The target is the hypervirulence associated protein TUDOR domain-containing protein from Paracoccus denitrificans.

Target sequence: MARRFKVGDHVRWNSEAGRVSGTIIAVHASDFDYKGHTHRATADDPQYEIKSDKTDHIAAHKGSALDLA

Starting antibody Fv, numbered sequentially along each chain: VH: QVQLVQSGAEVKKPGASVKVSCKASGYPFSRLTIHWVRQAPGQGLEWIGEFRLINGLTNYNEKFKSKATMTVDTSTNTAYMELSSLRSEDTAVYYCASEPDDKDADNDVYWGQGTLVTVSS VL: DIQMTQSPSSLSASVGDRVTITCSASSSAIIVYWYQQKPGKAPKLLIYDTSNLLSGVPSRFSGSGSGTDYTFTISSLQPEDIATYYCQQDVQYPLTFGQGTKVEIK

In silico complex, binder last:
């Protein structure tokens, strides 16, 4: 079961640089384009945009990759 | 299955305070989110706020930030909401509702039976 | 804040009729839930994540939609479906409900 997150939630996930954290800034419940690639999303399995705590980076992840922090 | 049992109905005068309780069972309390929702007579549902026990954080609807205070007592698995400076328009049924924060939990939301708070002079 | 606007406010239909309730959000990319509330009772969740029925919910109930426009349907209205129905979003604080749709039998 995918965990549900809200805009404003603080989360952690795994990146190439290790375990990182950030804040949810958008929720996608349908397919969207991100950095030149189409990302699959549905209302049942949404994707989240997260602004990193330490950088200006914005990541896109499914809820299964995220933990509340 | 989460079960939520709320304290009984209250009658208060304007200016008083009330503290509504919501005792949870059937799931580890520390892994629940507890919401408070009100429904004035004949009206719709309004979200007051939530207490996320997994990280101890609260989120309030700005409309209720100066009215409601949410607390928990982990020794009794009980959530509380205190309403201050009561006015007649605060008359409503107040619900607690909860869902587990675990990734493998079901998708349901569990509701208490509601607590009627009546504010009259 | 995301405002959820339900339509109609009330409706009256016959047993067996198809009933449709809409919910419009003031901003896009949301996920909605649908609750049923009978008089004197707490709300009961029927549909989560826009279109998924909770276990034990009859198959005559369905939900669909995306963006700002969401639909709740009862394919064949039954006497026990008399209730007020609410949509809700929980993707952004504060959590918000629609105003409700009261469903009655003629």
């Amino acid at each position: 079961m995918a965990r549900r997150f809200k805009v404003g939630d603080h989360v952690r996930w795994n990146s190439e640089a290790g375990r990182v954290s950030g804040t949810i800034i958008a929720v996608h419940a349908s397919d969207f384009d991100y950095k030149g690639h189409t990302h699959r999303a549905t209302a049942d399995d949404p994707q989240y945009e997260i602004k990193s705590d330490k950088t200006d980076h914005i990541a896109a992840h499914k809820g299964s990759a995220l933990d509340l922090a | 299955q989460v079960q939520l049992v709320q304290s009984g109905a209250e009658v208060k005068k304007p200016g008083a305070s009330v503290k509504v309780s919501c005792k949870a069972s059937g799931y580890p309390f520390s892994r629940l989110t507890i919401h408070w929702v009100r429904q004035a007579p004949g009206q719709g549902l309004e979200w007051i706020g939530e207490f996320r026990l997994i990280n101890g954080l609260t989120n309030y609807n700005e409309k209720f930030k100066s009215k409601a205070t949410m607390t928990v007592d982990t020794s009794t698995n009980t959530a509380y909401m205190e309403l201050s400076s009561l006015r007649s328009e605060d008359t409503a049924v107040y619900y607690c509702a909860s869902e587990p924060d675990d990734k493998d939990a079901d998708n349901d939301v569990y509701w208490g039976q509601g607590t009627l708070v009546t504010v009259s002079s | 804040d995301i405002q959820m606007t339900q339509s109609p406010s009330s409706l009256s239909a016959s047993v067996g009729d198809r009933v449709t309730i809409t919910c419009s959000a003031s901003s896009s990319a949301i996920i909605v839930y649908w609750y049923q509330q009978k008089p004197g009772k707490a709300p009961k969740l029927l549909i989560y994540d826009t279109s998924n029925l909770l276990s034990g919910v009859p198959s005559r109930f369905s939900g669909s939609g995306s963006g700002t426009d969401y639909t709740f349907t009862i394919s064949s209205l039954q006497p026990e479906d008399i209730a007020t129905y609410y949509c809700q979003q929980d993707v952004q604080y504060p959590l918000t409900f629609g105003q409700g749709t009261k469903v009655e039998i003629k």

All structures and binding outcomes here were computed rather than measured.

## Round 1: VL A29D

Following VL A29D, the antibody was predicted to bind far more tightly. The alanine in CDR-L1 had only grazed target V27. Aspartate settled against target H28 and A29, and hydrogen-bonded to the backbone of target A29 and S30 and to the S30 side chain. A carboxylate suits a loop offering backbone NH groups and a hydroxyl, which probably outweighed losing the bond from VL N52 to target D44. This design became the template.

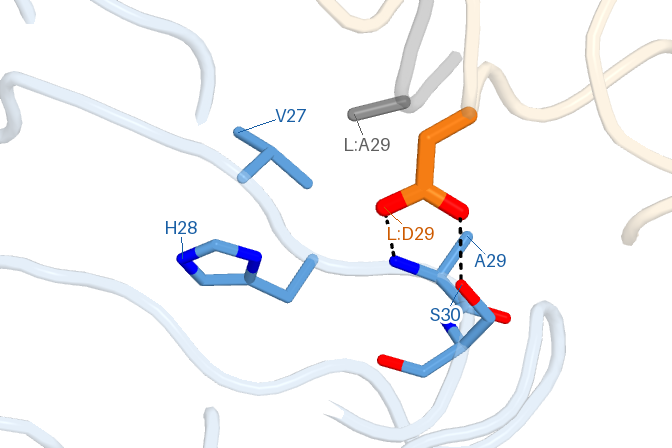
VL A29D beside target V27, H28, A29 and S30, with the old side chain gray, the new one orange and target residues blue. These views use one predicted model apiece and draw its polar contacts as dashes; some don't hold up in repeat predictions, and the text doesn't count them.

## Round 2: VH I54T

Variant VH I54T behaved in the model much like the template. Isoleucine in CDR-H2 had rested against target L68, which the smaller threonine only brushed. That hydrophobic contact seemed to contribute little, and the template stayed unchanged.

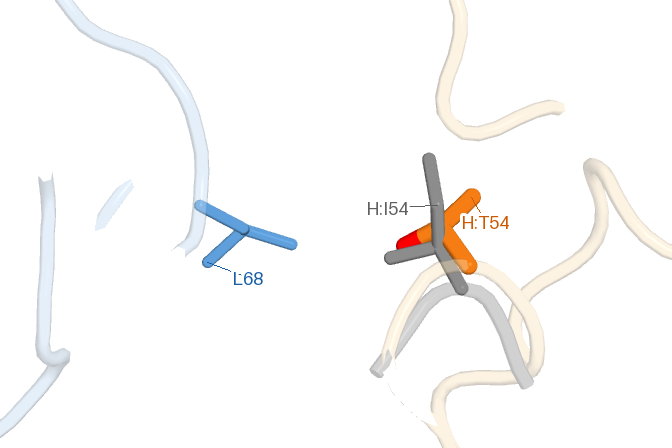
VH I54T next to target L68.

## Round 3: VH V109Y

Our model estimated that VH V109Y diminished binding. Neither residue at this CDR-H3 position made steady contact with the target. Elsewhere, VL N52 regained its bond to target D44, while VH I54 slipped off target L68. These shifts did not clearly explain the decline, and the edit was dropped.

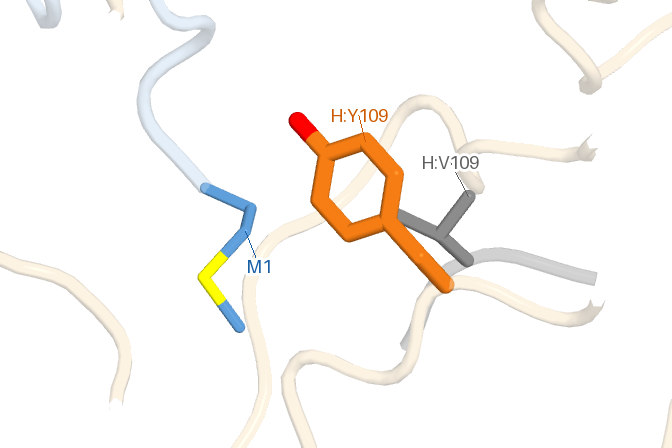
VH V109Y with target M1.

## Round 4: VL D29S

With VL D29S, predicted binding appeared weaker. Serine kept a hydrogen bond to the backbone of target A29 but lost aspartate's bonds to target S30 and its fit against H28. A short hydroxyl apparently could not span the loop as the carboxylate had, and a new bond from VH E99 to the target A2 backbone did not compensate. Aspartate stayed.

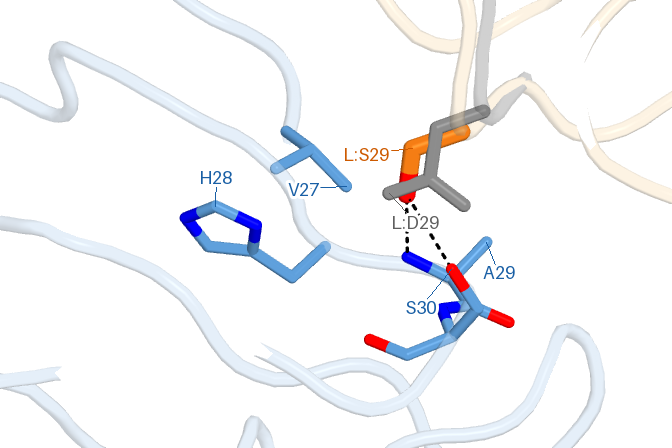
VL D29S beside target V27, H28, A29 and S30.

## Round 5: VL D49W

Here was the deal with VL D49W: it was predicted to bind better. The CDR-L2 aspartate had formed a salt bridge with target R4 and touched A43 and D44. Tryptophan gave up the bridge and lay against target R4 and D44. VL N52 also bonded to target D44 again, though VH I54 left target L68.

A broad aromatic ring can cover an arginine without placing negative charge beside a neighboring aspartate, which may be why it suited this mixed patch. The edit joined the template.

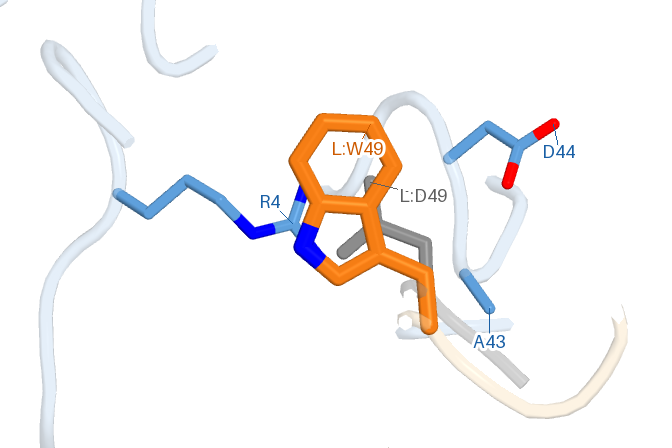
VL D49W among target R4, A43 and D44.

## Round 6: VL W49I

Next to be modeled was VL W49I, and it appeared to impair binding. Isoleucine still touched target R4 and D44 and added A43, but VL I31 lost contact with target P46. Hydrophobic character alone was apparently not enough, and tryptophan's large, flat face may have mattered. Tryptophan was retained.

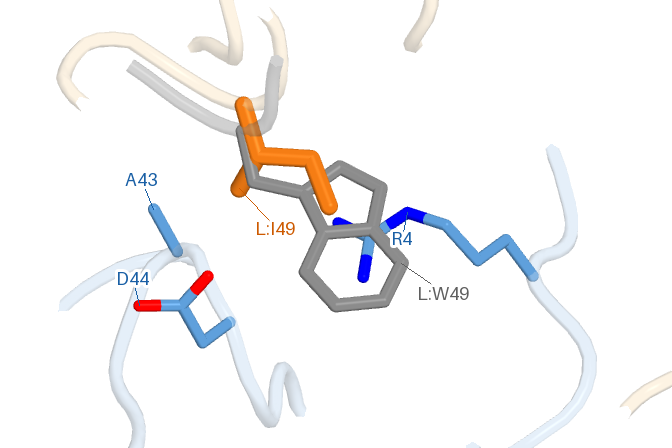
VL W49I among target R4, A43 and D44.

## Round 7: VL L95D

Following VL L95D, the antibody was expected to bind about as tightly as the template. Leucine in CDR-L3 had leaned on target K6. Aspartate formed a salt bridge with that lysine, as did VH E50. Charged groups must shed water to pair up, a cost that may have canceled the gain. The template kept leucine.

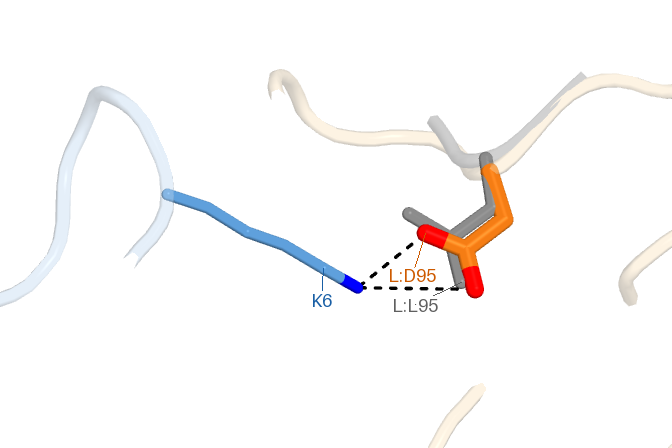
VL L95D next to target K6.

## Round 8: VH D106N

Variant VH D106N came out equivalent to the template in the prediction. Neither aspartate nor asparagine held a steady target contact from this CDR-H3 position, so removing the charge seemed to matter little. The edit was not carried forward.

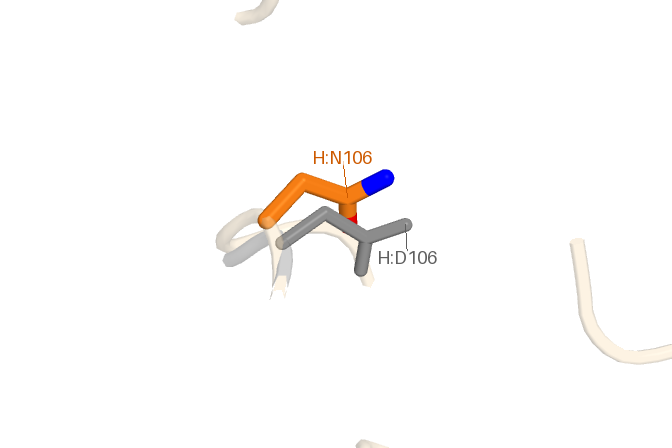
VH D106N, with no target residue close enough to be drawn.

## Round 9: VL D29H

Our model estimated that VL D29H reduced binding. Histidine still touched target H28 but made none of aspartate's hydrogen bonds to target A29 and S30. Alongside the alanine and serine results, this suggested that the loop favored a compact carboxylate able to accept several bonds. Aspartate remained.

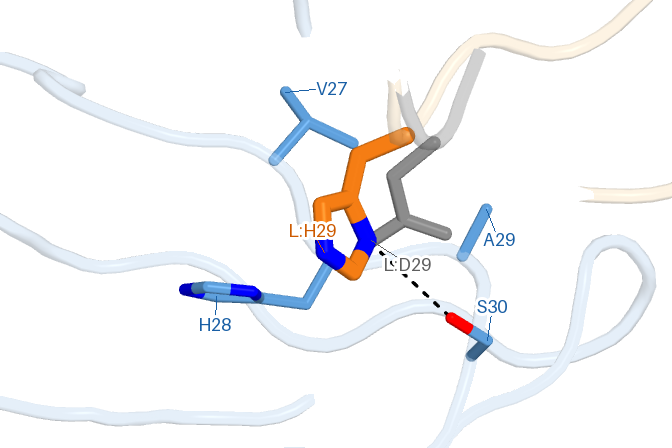
VL D29H beside target V27, H28, A29 and S30.

## Round 10: VH D101F

In the presence of VH D101F, computed binding appeared essentially unaffected. This CDR-H3 aspartate had paired with target R3 in the starting design but had no steady contact in the current template. Phenylalanine reached target R3, F5 and L68. Why the added contact brought no benefit was unclear, and the template stood.

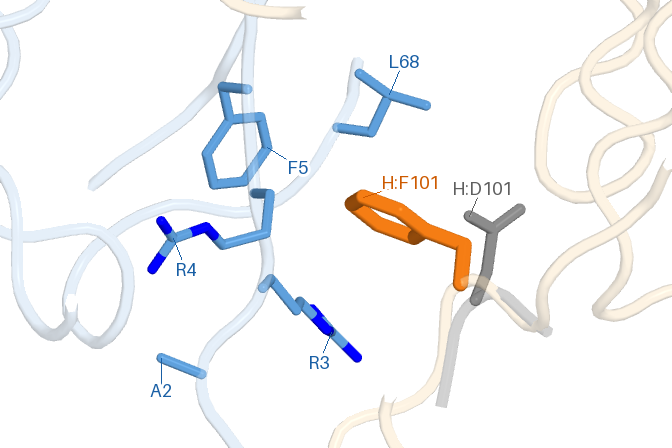
VH D101F near target A2, R3, R4, F5 and L68.

## Round 11: VH R52L

As for VH R52L, the prediction was that it bound better. The CDR-H2 arginine had formed a salt bridge with target D9 and touched L68, but it also sat near the positive charge of target K6. Leucine nestled against target R3 and L68. Around it, VH E50 formed a salt bridge with target R3, VH T33 touched the same arginine, and VH I54 returned to target L68.

Removing a positive charge probably eased repulsion and let target R3 settle against VH, more than repaying the lost bridge. The edit entered the template.

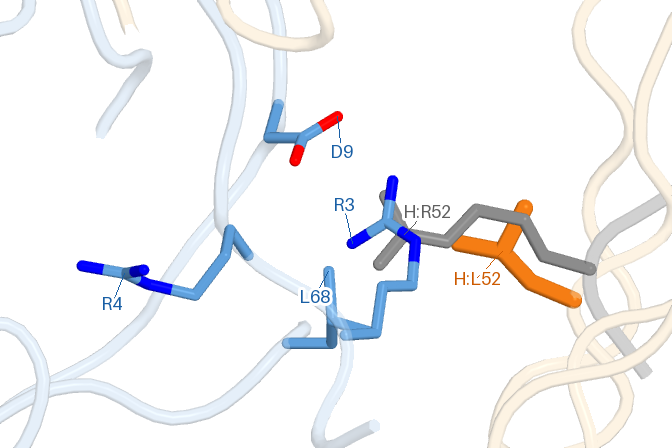
VH R52L among target R3, R4, D9 and L68.

## Round 12: VL Y93L

The edit modeled here was VL Y93L, and it appeared to weaken binding. Tyrosine in CDR-L3 had hydrogen-bonded to target R3 and D9 while lying against K6 and D9. Leucine kept only the K6 contact. VH also lost interactions with target L68, A69 and the R3 backbone.

VL D90 gained a salt bridge to target K6 and VL Q92 reached target V7, but these apparently could not replace tyrosine's ring and hydroxyl. Tyrosine stayed.

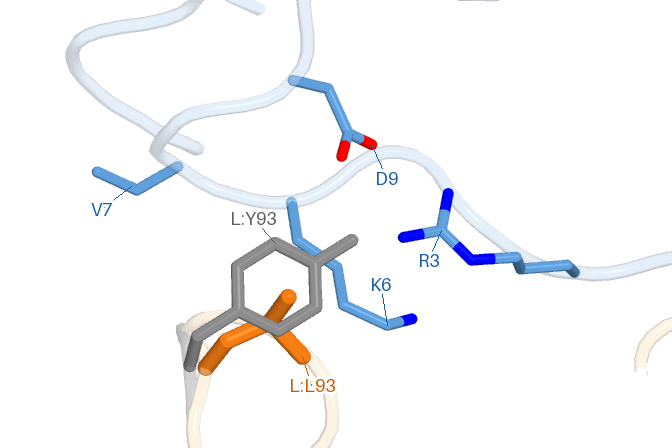
VL Y93L near target R3, K6, V7 and D9.

## Round 13: VH A105S

Following VH A105S, the antibody was predicted to bind about as well as before. Both alanine and serine only skimmed target A2 from CDR-H3. Elsewhere, VH I54 and N55 let go of target L68 and A69, and VH K103 lost its salt bridge to target D67, suggesting that these contacts had some slack. The edit was not adopted.

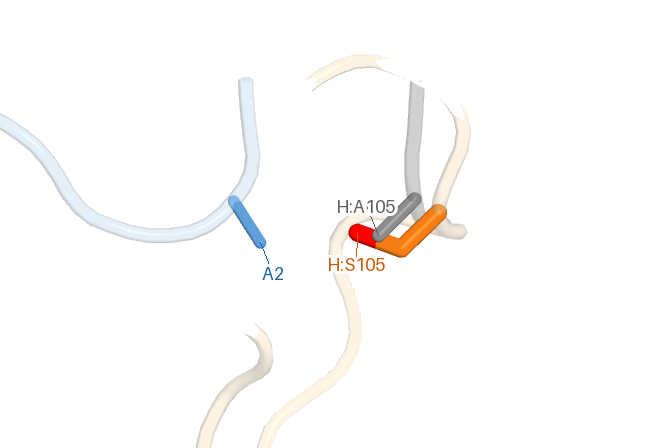
VH A105S next to target A2.

## Round 14: VH D102W

Variant VH D102W behaved as a poorer binder in the model. Aspartate had only lightly touched target A2, and tryptophan found no steady contact. Its CDR-H3 neighbors suffered: VH P100 and D101 lost their hold on target R3, and VH K103 lost its bond to the target L66 backbone. The bulky replacement probably disturbed the loop's shape, and it was discarded.

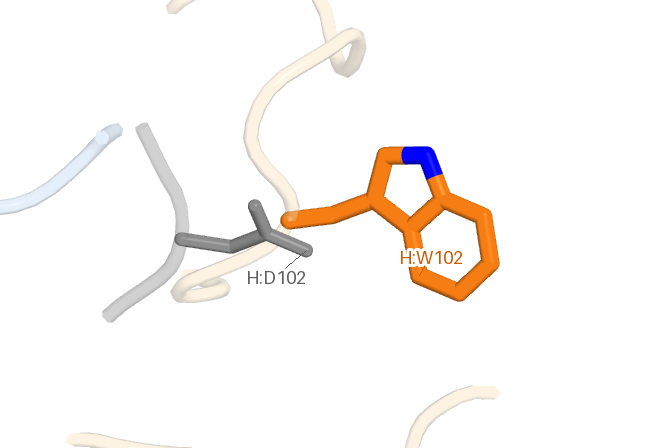
VH D102W, with no target residue near enough to be shown.

## Round 15: VH K103L

Our model estimated that VH K103L sharply diminished binding. Lysine had reached from CDR-H3 to hydrogen-bond with the backbone of target S64 and L66 and form a salt bridge with D67. With leucine, the complex could not be placed reliably, so its contacts were unknown.

Leucine offers nothing like lysine's charged tip to backbone carbonyls or a carboxylate. Since the salt bridge had lapsed harmlessly in round 13, the backbone bonds may have been especially important. Lysine was kept.

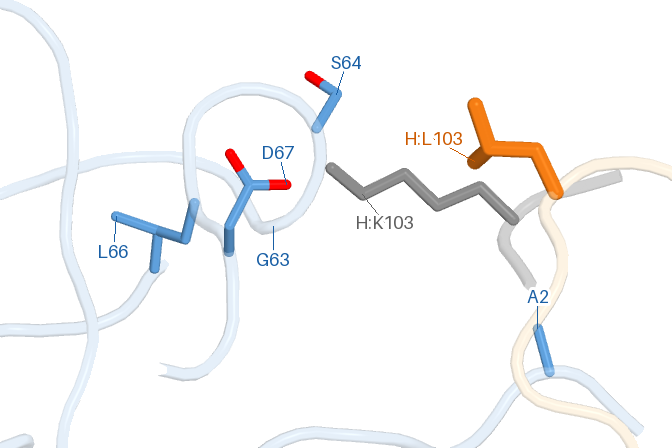
VH K103L laid onto the earlier design's pose, near target A2, G63, S64, L66 and D67.

## Round 16: VL Y93V

With VL Y93V, modeled binding appeared diminished. Valine lost tyrosine's hydrogen bonds to target R3 and D9 and only grazed K6. As with leucine, VL D90 picked up a salt bridge to target K6 without rescuing the design. Both results suggested that this position needed reach and a polar tip, and the template kept tyrosine.

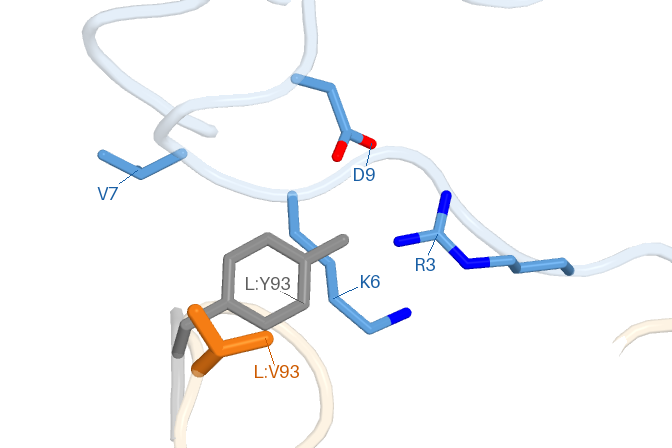
VL Y93V near target R3, K6, V7 and D9.

## What the target wants

The best design combined VL A29D + VL D49W + VH R52L. It had a confidently modeled interface and was predicted to bind far better than the starting antibody.

Final sequence: VH: QVQLVQSGAEVKKPGASVKVSCKASGYPFSRLTIHWVRQAPGQGLEWIGEFLLINGLTNYNEKFKSKATMTVDTSTNTAYMELSSLRSEDTAVYYCASEPDDKDADNDVYWGQGTLVTVSS VL: DIQMTQSPSSLSASVGDRVTITCSASSSDIIVYWYQQKPGKAPKLLIYWTSNLLSGVPSRFSGSGSGTDYTFTISSLQPEDIATYYCQQDVQYPLTFGQGTKVEIK

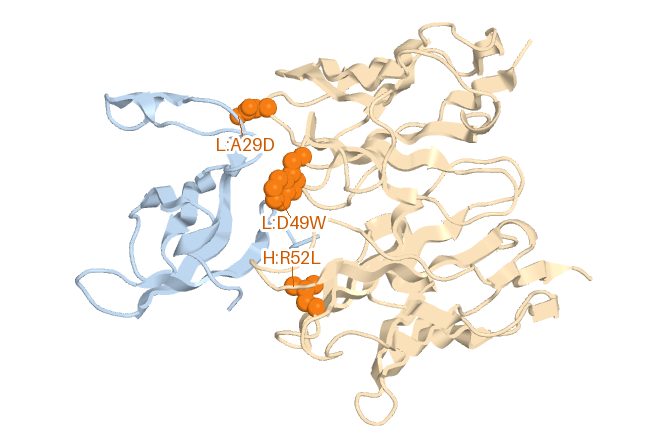
The whole final complex, with the target pale blue, the antibody pale orange and side chains that differ from the start as orange spheres.

The predictions favored precisely placed polar side chains at three positions: aspartate at VL 29 for the target loop at A29 and S30, lysine at VH 103 for target S64, L66 and D67, and tyrosine at VL 93 for target R3, K6 and D9. Where the target's charges crowded together, they favored uncharged surfaces: a large aromatic at VL 49 over target R4 and D44, and leucine at VH 52 against target R3 and L68.

The tested edits at VH 54, 101, 105 and 106 and VL 95 made little predicted difference, even when they added hydrophobic contact or salt bridges. The models argued against swapping the key hydrogen-bonding residues for aliphatic ones, placing arginine at VH 52 near target K6, and putting bulky aromatics at VH 102 or 109, where they found no steady partner on the target.